Client: The target is cytidine deaminase from Mycoplasmatota: MIKQIKQLDMKHNELLRLLDKAYCVYSNFHVACILVDDQNKEYQGVNVEFASYPITLCAERNAIGTMITSSNSDHLPVIKQIHLMSDSNDSNASPCGMCRQALWEFSDDSTLITIYYKNQTKKTYQFKQLLPLGFNHKAMTAK

The starting minibinder is: NIESDDYDELEDAAEEVVEENKDKDLSGSELLALLRKKYPDSKAVNAFPEKIIEFLLMQIRQQ

Backbone model:
């Protein structure tokens, strides 16, 4: 109980502070992402919007960029946990299809995603369950 | 499906069992065995593969 409350407050508060750093002047919709790799190292990202909206950089892909740039080992990092927060309090806050595929490139079957809501609730899923039904790259290329 | 409280329950159970065995150098497989012994009918303990237990153990020890 105490540990669960403390863990939610710490990661939730970390994401709240990170959320304020998003550059989202066109939509006013903030997204923050923290990735935790297989060595328990953390990497942050926020969404960055442009006047030409189709080139908007999502928080998740920005966090991947941080992870790759920060890696100094011969070992390619494996994402074990994805922590995501947005301004939304509903399930619409989950990663979009492109961000799911980008995250999957560096994930494995044990990767978890936790979506945090501003009302201090959260939901955790096995990340592979959020991929499109039957259409991962292995299913599309398997013979 | 998508909505599950099972991971929070797993975290709480794992932290409890690790604290109860803090004098031991548990492996992930040993932690899972202890969790299953203590909570044999827990949906949460049986919902996640051992690799998730291994990573959770590492996180608990680094706290």
């Amino acid at each position: 109980m105490i540990k669960q409350i403390k863990q939610l407050d710490m990661k939730h508060n970390e994401l709240l502070r990170l959320l304020d750093k998003a550059y989202c002047v066109y939509s006013n919709f903030h997204v923050a992402c923290i990735l935790v790799d297989d060595q328990n190292k953390e990497y942050q990202g926020v969404n960055v919007e442009f006047a030409s909206y189709p080139i908007t950089l999502c928080a998740e892909r920005n966090a991947i960029g941080t992870m790759i740039t920060s890696s100094n080992s011969d070992h390619l990092p494996v994402i074990k946990q994805i922590h995501l927060m947005s301004d939304s309090n509903d399930s619409n806050a989950s990663p979009c299809g492109m961000c799911r595929q980008a995250l999957w490139e560096f994930s494995d079957d044990s990767t978890l995603i936790t979506i945090y809501y501003k009302n201090q609730t959260k939901k955790t899923y096995q990340f592979k369950q959020l991929l499109p039904l039957g259409f991962n790259h292995k299913a599309m290329t398997a013979k | 499906n998508i909505e599950s409280d099972d991971y929070d329950e797993l975290e709480d159970a794992a932290e409890e069992v690790v604290e109860e065995n803090k004098d031991k150098d548990l492996s992930g497989s040993e932690l899972l065995a202890l969790l299953r012994k203590k909570y044999p009918d827990s949906k949460a303990v049986n919902a996640f593969p051992e690799k998730i237990i291994e990573f959770l153990l590492m996180q608990i020890r680094q706290q």

Consultant: All structures and binding effects here come from computation rather than measurement.

Client: The binder's I52, in helix 4, rests against target S110 and L112. What happens to binding with I52V?

Consultant: It is predicted to weaken, so we keep the starting design. No reliable pose emerges; perhaps the shorter valine fills this spot less well in this particular design.

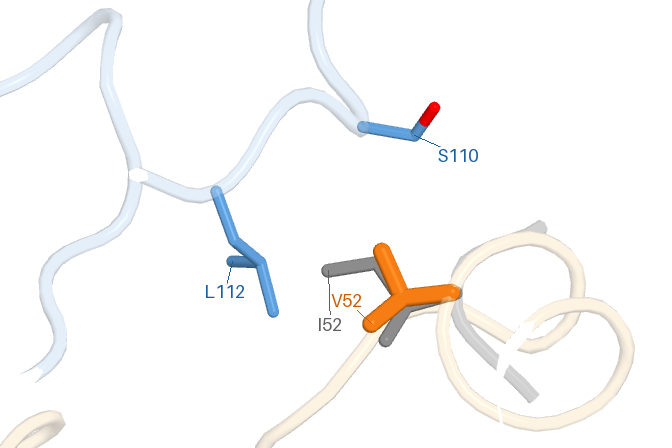
I52V beside target S110 and L112, with the old side chain gray, the new one orange and target residues blue. Dashes in these pictures mark polar contacts in a single prediction; the text goes by what most predictions agree on, which may be fewer bonds.

Client: In the same helix, F55 lies against target D37, D38, K80 and Q81, and M58 against target N40. Weaker or stronger with F55M/M58F?

Consultant: Weaker, in the prediction, with no dependable placement. Moving the ring may vacate a broad contact, but either change could be responsible.

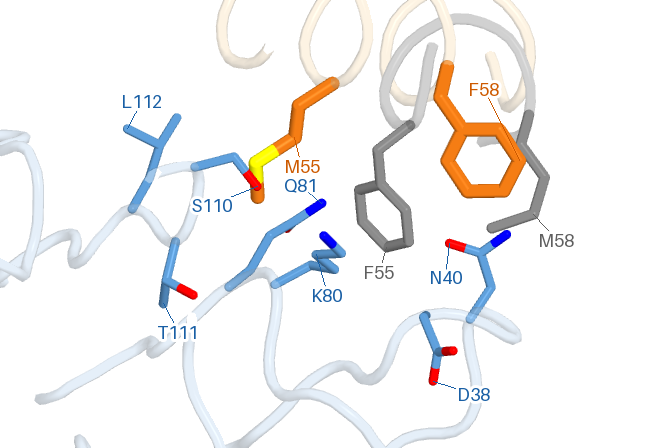
F55M/M58F near target D38, N40, K80 and Q81.

Client: Binder loop residue S4 grazes target T124, while F55 covers the patch around target D37. Is S4N/F55E stronger, weaker or unchanged?

Consultant: A weaker predicted binder, with an uncertain pose. Target D37 and D38 may repel glutamate, though S4N could contribute.

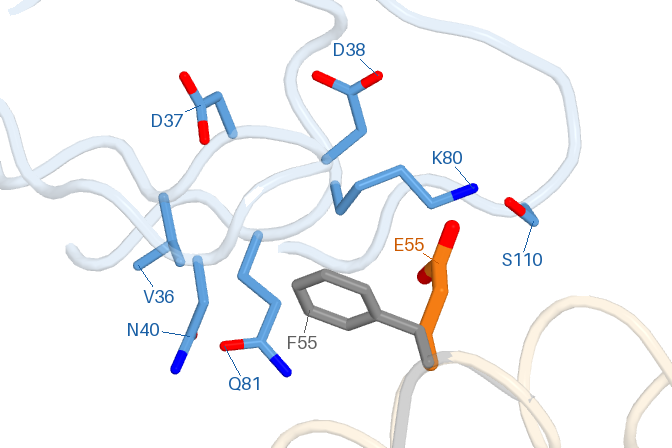
F55E overlaid on the earlier pose, near target D37, D38, K80 and Q81.

Client: In binder helix 1, E15 brushes target Q7 and V17 has no lasting contact. Would you expect E15R/V17I to help?

Consultant: Yes, it is predicted to help, and becomes the current lead. Neither new residue touches the target steadily, so contacts don't explain the gain.

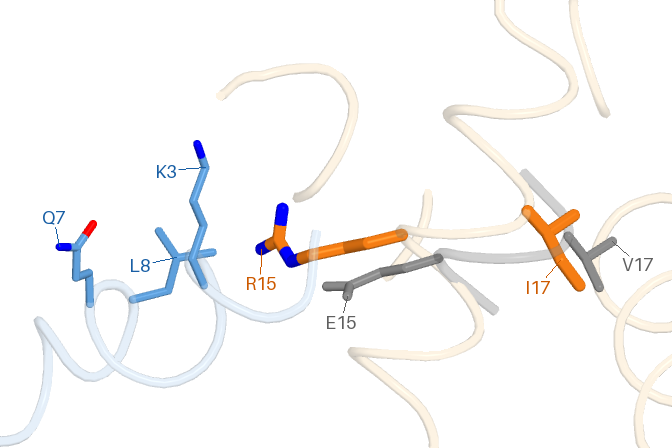
E15R/V17I with target K3, Q7 and L8.

Client: Q62, in binder helix 4, touches and hydrogen-bonds to target N40. What is the expected effect of Q62H?

Consultant: It is expected to diminish binding. The pose is unresolved; a rigid histidine ring may fail to reproduce glutamine's hydrogen bond.

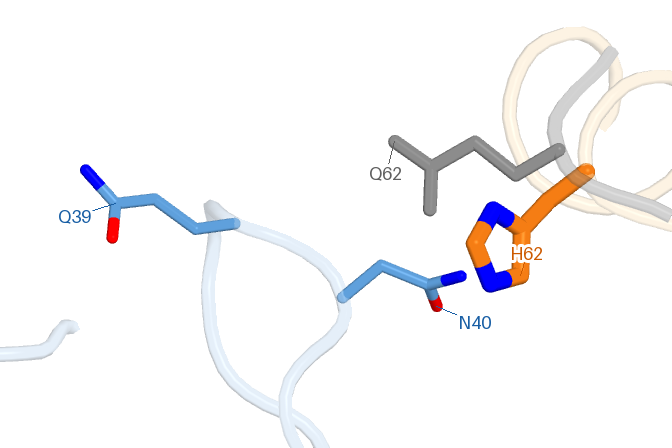
Q62H beside target Q39 and N40.

Client: Binder R15 has no steady partner, and loop residue P49 only skims target Q126. What happens with R15K/P49A?

Consultant: Predicted binding gets much weaker, with no clear pose. Such sparse contacts don't explain that, although losing proline might loosen the loop.

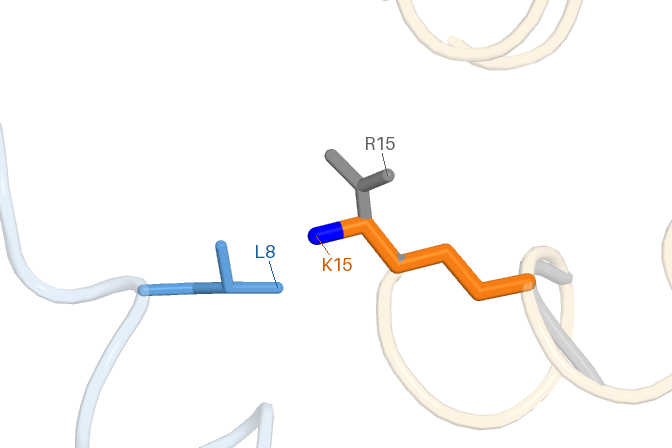
R15K overlaid on the earlier pose, near target L8.

Client: Binder I52 still sits against target S110 and L112. Weaker or stronger with I52V on the current lead?

Consultant: Much stronger, as modelled, so it is carried forward. V52 touches the same two residues, which leaves the gain unexplained. The change hurts in the first round and helps once E15R/V17I is present, so its effect appears to depend on the surrounding sequence.

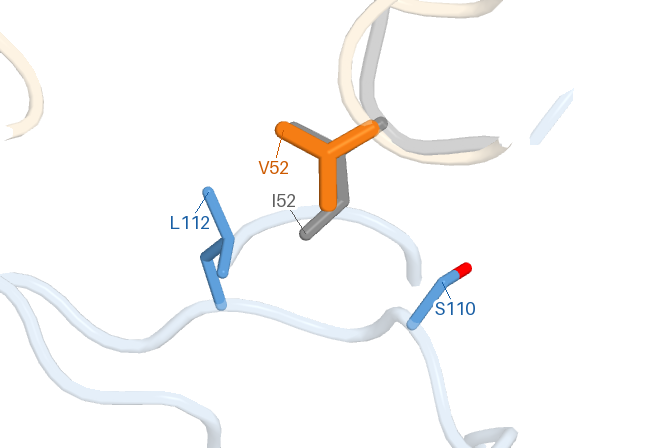
I52V beside target S110 and L112.

Client: Binder R15 now grazes target Q7. Where would you sort R15I: stronger, weaker or unchanged?

Consultant: Stronger by prediction, making it the current lead. I15 lies against target Q4 and K6. Elsewhere, binder I2 gains contact with target Y125, binder Y7 with target L8, and binder D8 forms a salt bridge to target K6. Isoleucine probably suits the carbon stretch of that lysine, whose charge would repel arginine.

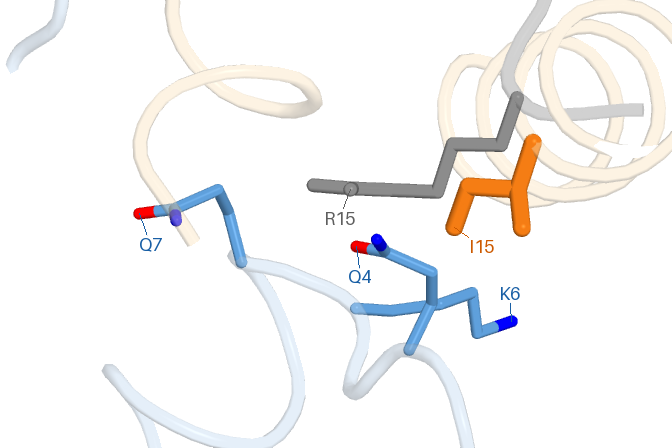
R15I with target Q4, K6 and Q7.

Client: Besides that salt bridge, D8 in binder helix 1 touches target L8 and K122. Would you expect D8L to help?

Consultant: No, it is predicted to hinder engagement severely, and no settled pose appears. Leucine is similar in size but uncharged, which points to the lost salt bridge.

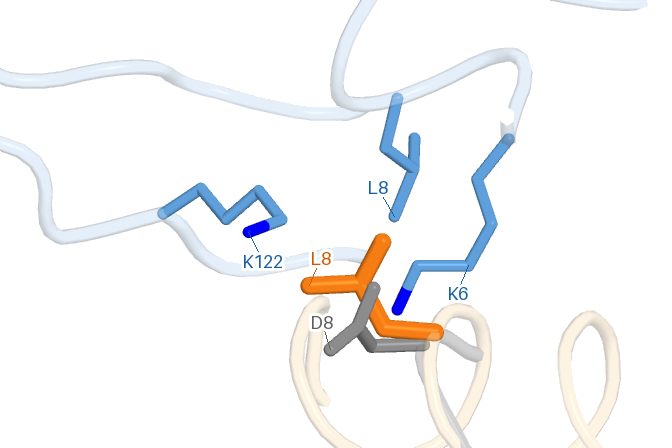
D8L overlaid on the earlier pose, near target K6, L8 and K122.

Client: For the same aspartate, between target K6, L8 and K122, what is the expected effect of D8F?

Consultant: Sharply diminished binding is expected. Its placement is uncertain, but a neutral ring presumably cannot replace an acid between two lysines.

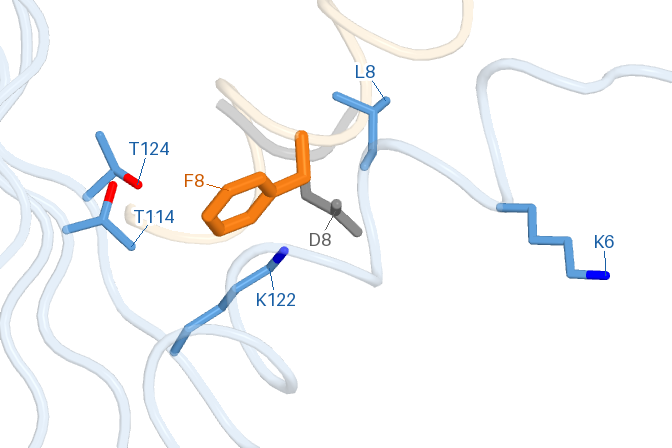
D8F near target K6, L8 and K122.

Client: And what happens if D8W replaces that partner of target K6?

Consultant: Predicted binding gets far weaker. W8 still touches target L8 and K122, but the salt bridge is gone. Binder I2 also loses target Y125 and L130, and binder E11 loses its packing against target Q7. All three replacements suggest that hydrophobic contact cannot stand in for charge here.

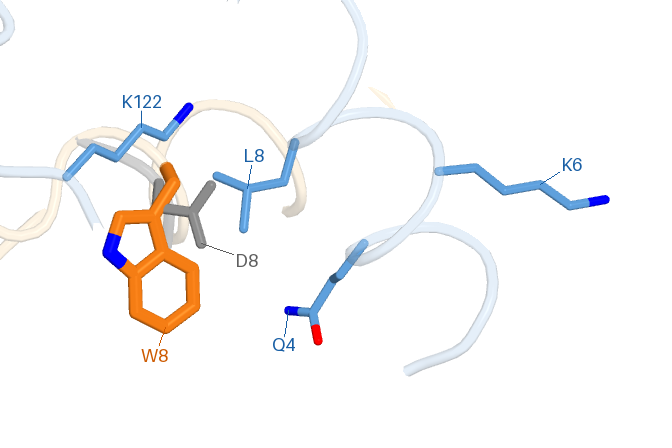
D8W with target Q4, K6, L8 and K122.

Client: Binder loop residue I2 meets target Y125, Q129 and L130, and binder M58 meets target N40. Weaker or stronger with I2F/M58L?

Consultant: Neither; the prediction is about the same, and the current lead stays. F2 touches only Q129, while L58 keeps N40. Both positions may tolerate other hydrophobic residues, unless opposing effects cancel.

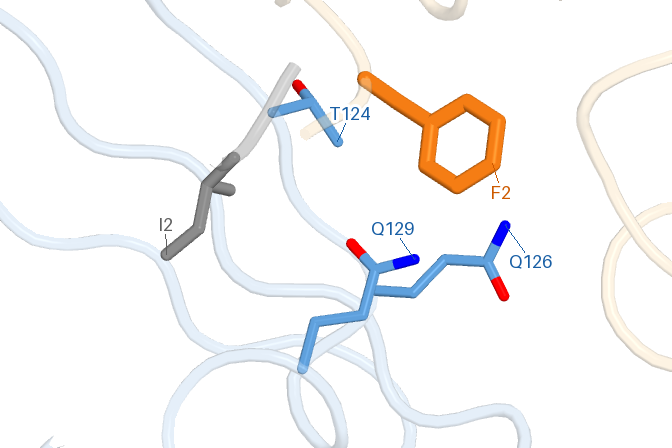
I2F near target T124, Q126 and Q129, with the old binder overlaid on the new pose.

Client: Binder F55 covers target V36, D37, D38, K80 and Q81. Binder Q59 touches target Q7 and hydrogen-bonds to N40 and Q81. Is F55Y/Q59L stronger, weaker or unchanged?

Consultant: A far weaker predicted binder, without a trustworthy pose. Leucine's side chain cannot make those hydrogen bonds, and tyrosine's hydroxyl may crowd the patch. This round cannot separate the two.

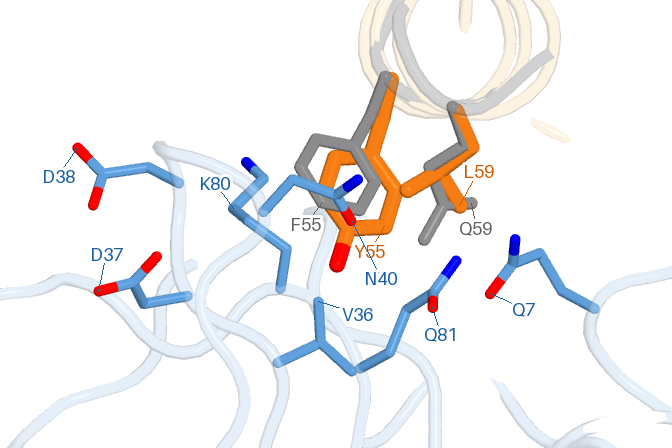
F55Y/Q59L overlaid on the earlier pose, near target D37, N40, K80 and Q81.

Client: Binder I2 rests on target Y125, Q129 and L130, and binder D8 pairs with target K6. Would you expect I2L/D8W to help?

Consultant: No, modelled engagement is much poorer, and the pose is in doubt. D8W is already costly alone, so the missing charge is the likely cause, and I2L does not rescue it.

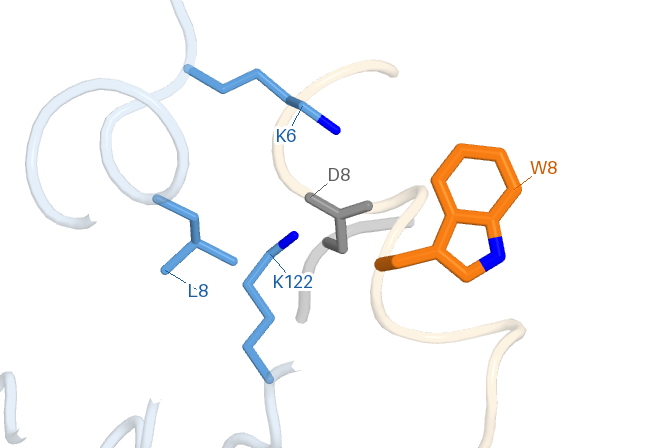
D8W overlaid on the earlier pose, near target K6, L8 and K122.

Client: E11, in binder helix 1, lies along target K6 and Q7 and hydrogen-bonds to the Q7 backbone. Binder F55 occupies its patch around target D37. What is the expected effect of E11Q/F55Y?

Consultant: It is expected to diminish binding greatly, with no definite pose. Two large losses now share F55Y, which makes the hydroxyl suspect, but removing a negative charge beside target K6 could also be costly.

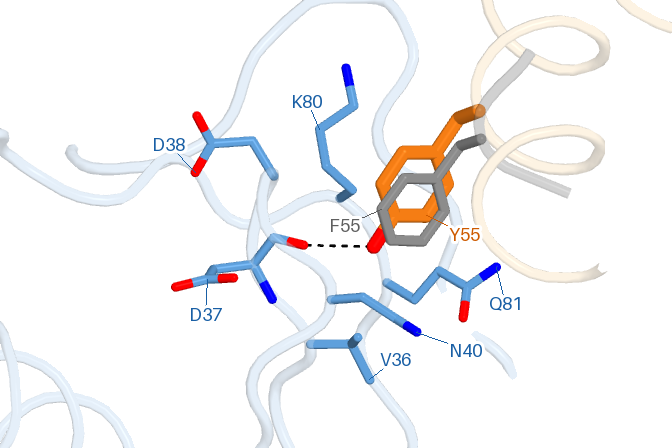
F55Y among target V36, D37, D38, K80 and Q81.

Client: In the binder's opening loop, S4 touches target K123 and Y125, and D5 makes a backbone-to-backbone hydrogen bond with target T124. What happens to binding with S4Y/D5E?

Consultant: It is predicted to improve, and this design becomes the current lead. Both positions keep their contacts, and binder E11 gains a hydrogen bond to the backbone of target L8. Tyrosine may offer more packing surface, though neither change can be credited alone.

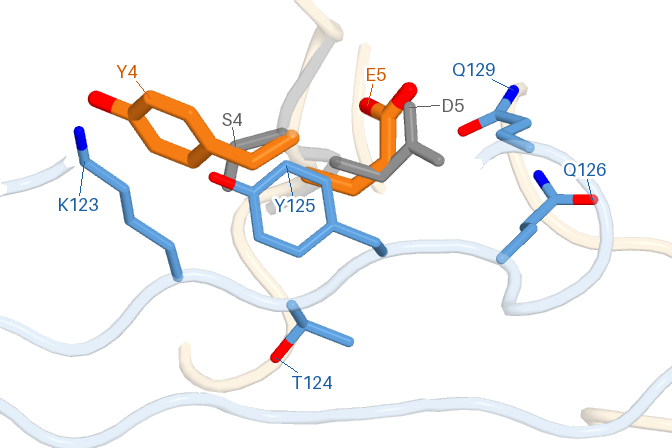
S4Y/D5E beside target K123, T124 and Y125.

Client: Binder E5 holds that backbone bond to target T124, while D12, in binder helix 1, touches target K6 and forms a salt bridge with it. Weaker or stronger with E5L/D12E?

Consultant: Far weaker, as computed. L5 keeps the backbone bond, but E12 has no lasting contact. Binder D8 loses its salt bridge to target K6, binder E11 its packing against that lysine, and binder Y7 its contact with target L8. The longer glutamate may upset the cluster around K6, though E5L could share the blame.

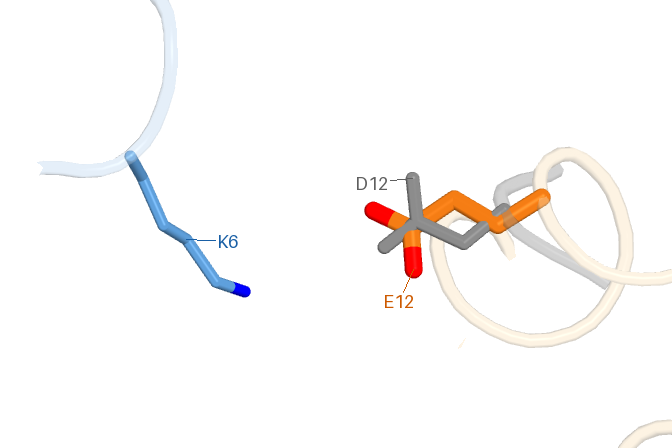
D12E near target K6.

Client: Which design comes out best overall?

Consultant: The one carrying S4Y/D5E/E15I/V17I/I52V, predicted to bind far better than the start, with a confidently modelled interface: NIEYEDYDELEDAAIEIVEENKDKDLSGSELLALLRKKYPDSKAVNAFPEKVIEFLLMQIRQQ

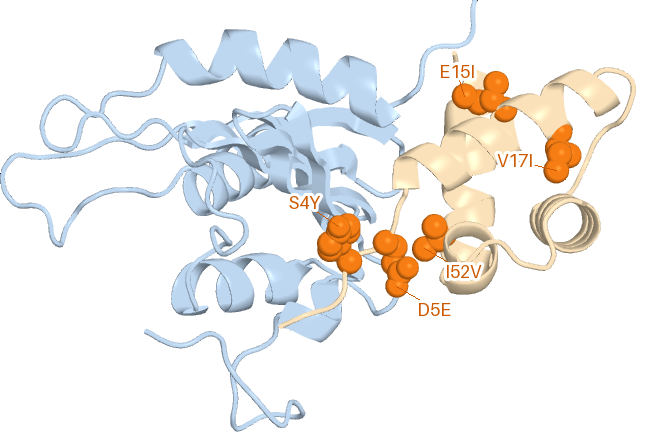
The whole final complex, with the target pale blue, the binder pale orange and the side chains that differ from the start as orange spheres.

Client: So what does this target want from a binder?

Consultant: The predictions favor an acidic face on binder helix 1: D8 bridging target K6 and K122, D12 pairing with K6, and E11 hydrogen-bonding to the target backbone at Q7 and L8. Binder Y7 and I15 add packing on either side. In the opening loop, they favor a hydrophobic residue at 2 and the Y4/E5 pair, with the backbone at 5 bonded to target T124.

On binder helix 4, they favor phenylalanine at 55 over the patch from target V36 to D38, K80 and Q81, and glutamines at 59 and 62 to hydrogen-bond with target N40. Valine at 52, against target S110 and L112, is favored only after the helix 1 changes.

They argue most clearly against hydrophobic replacements for binder D8, and also against histidine at 62. Replacing binder F55, Q59, E11, D12 or P49 looks risky too, although that evidence comes entirely from paired changes.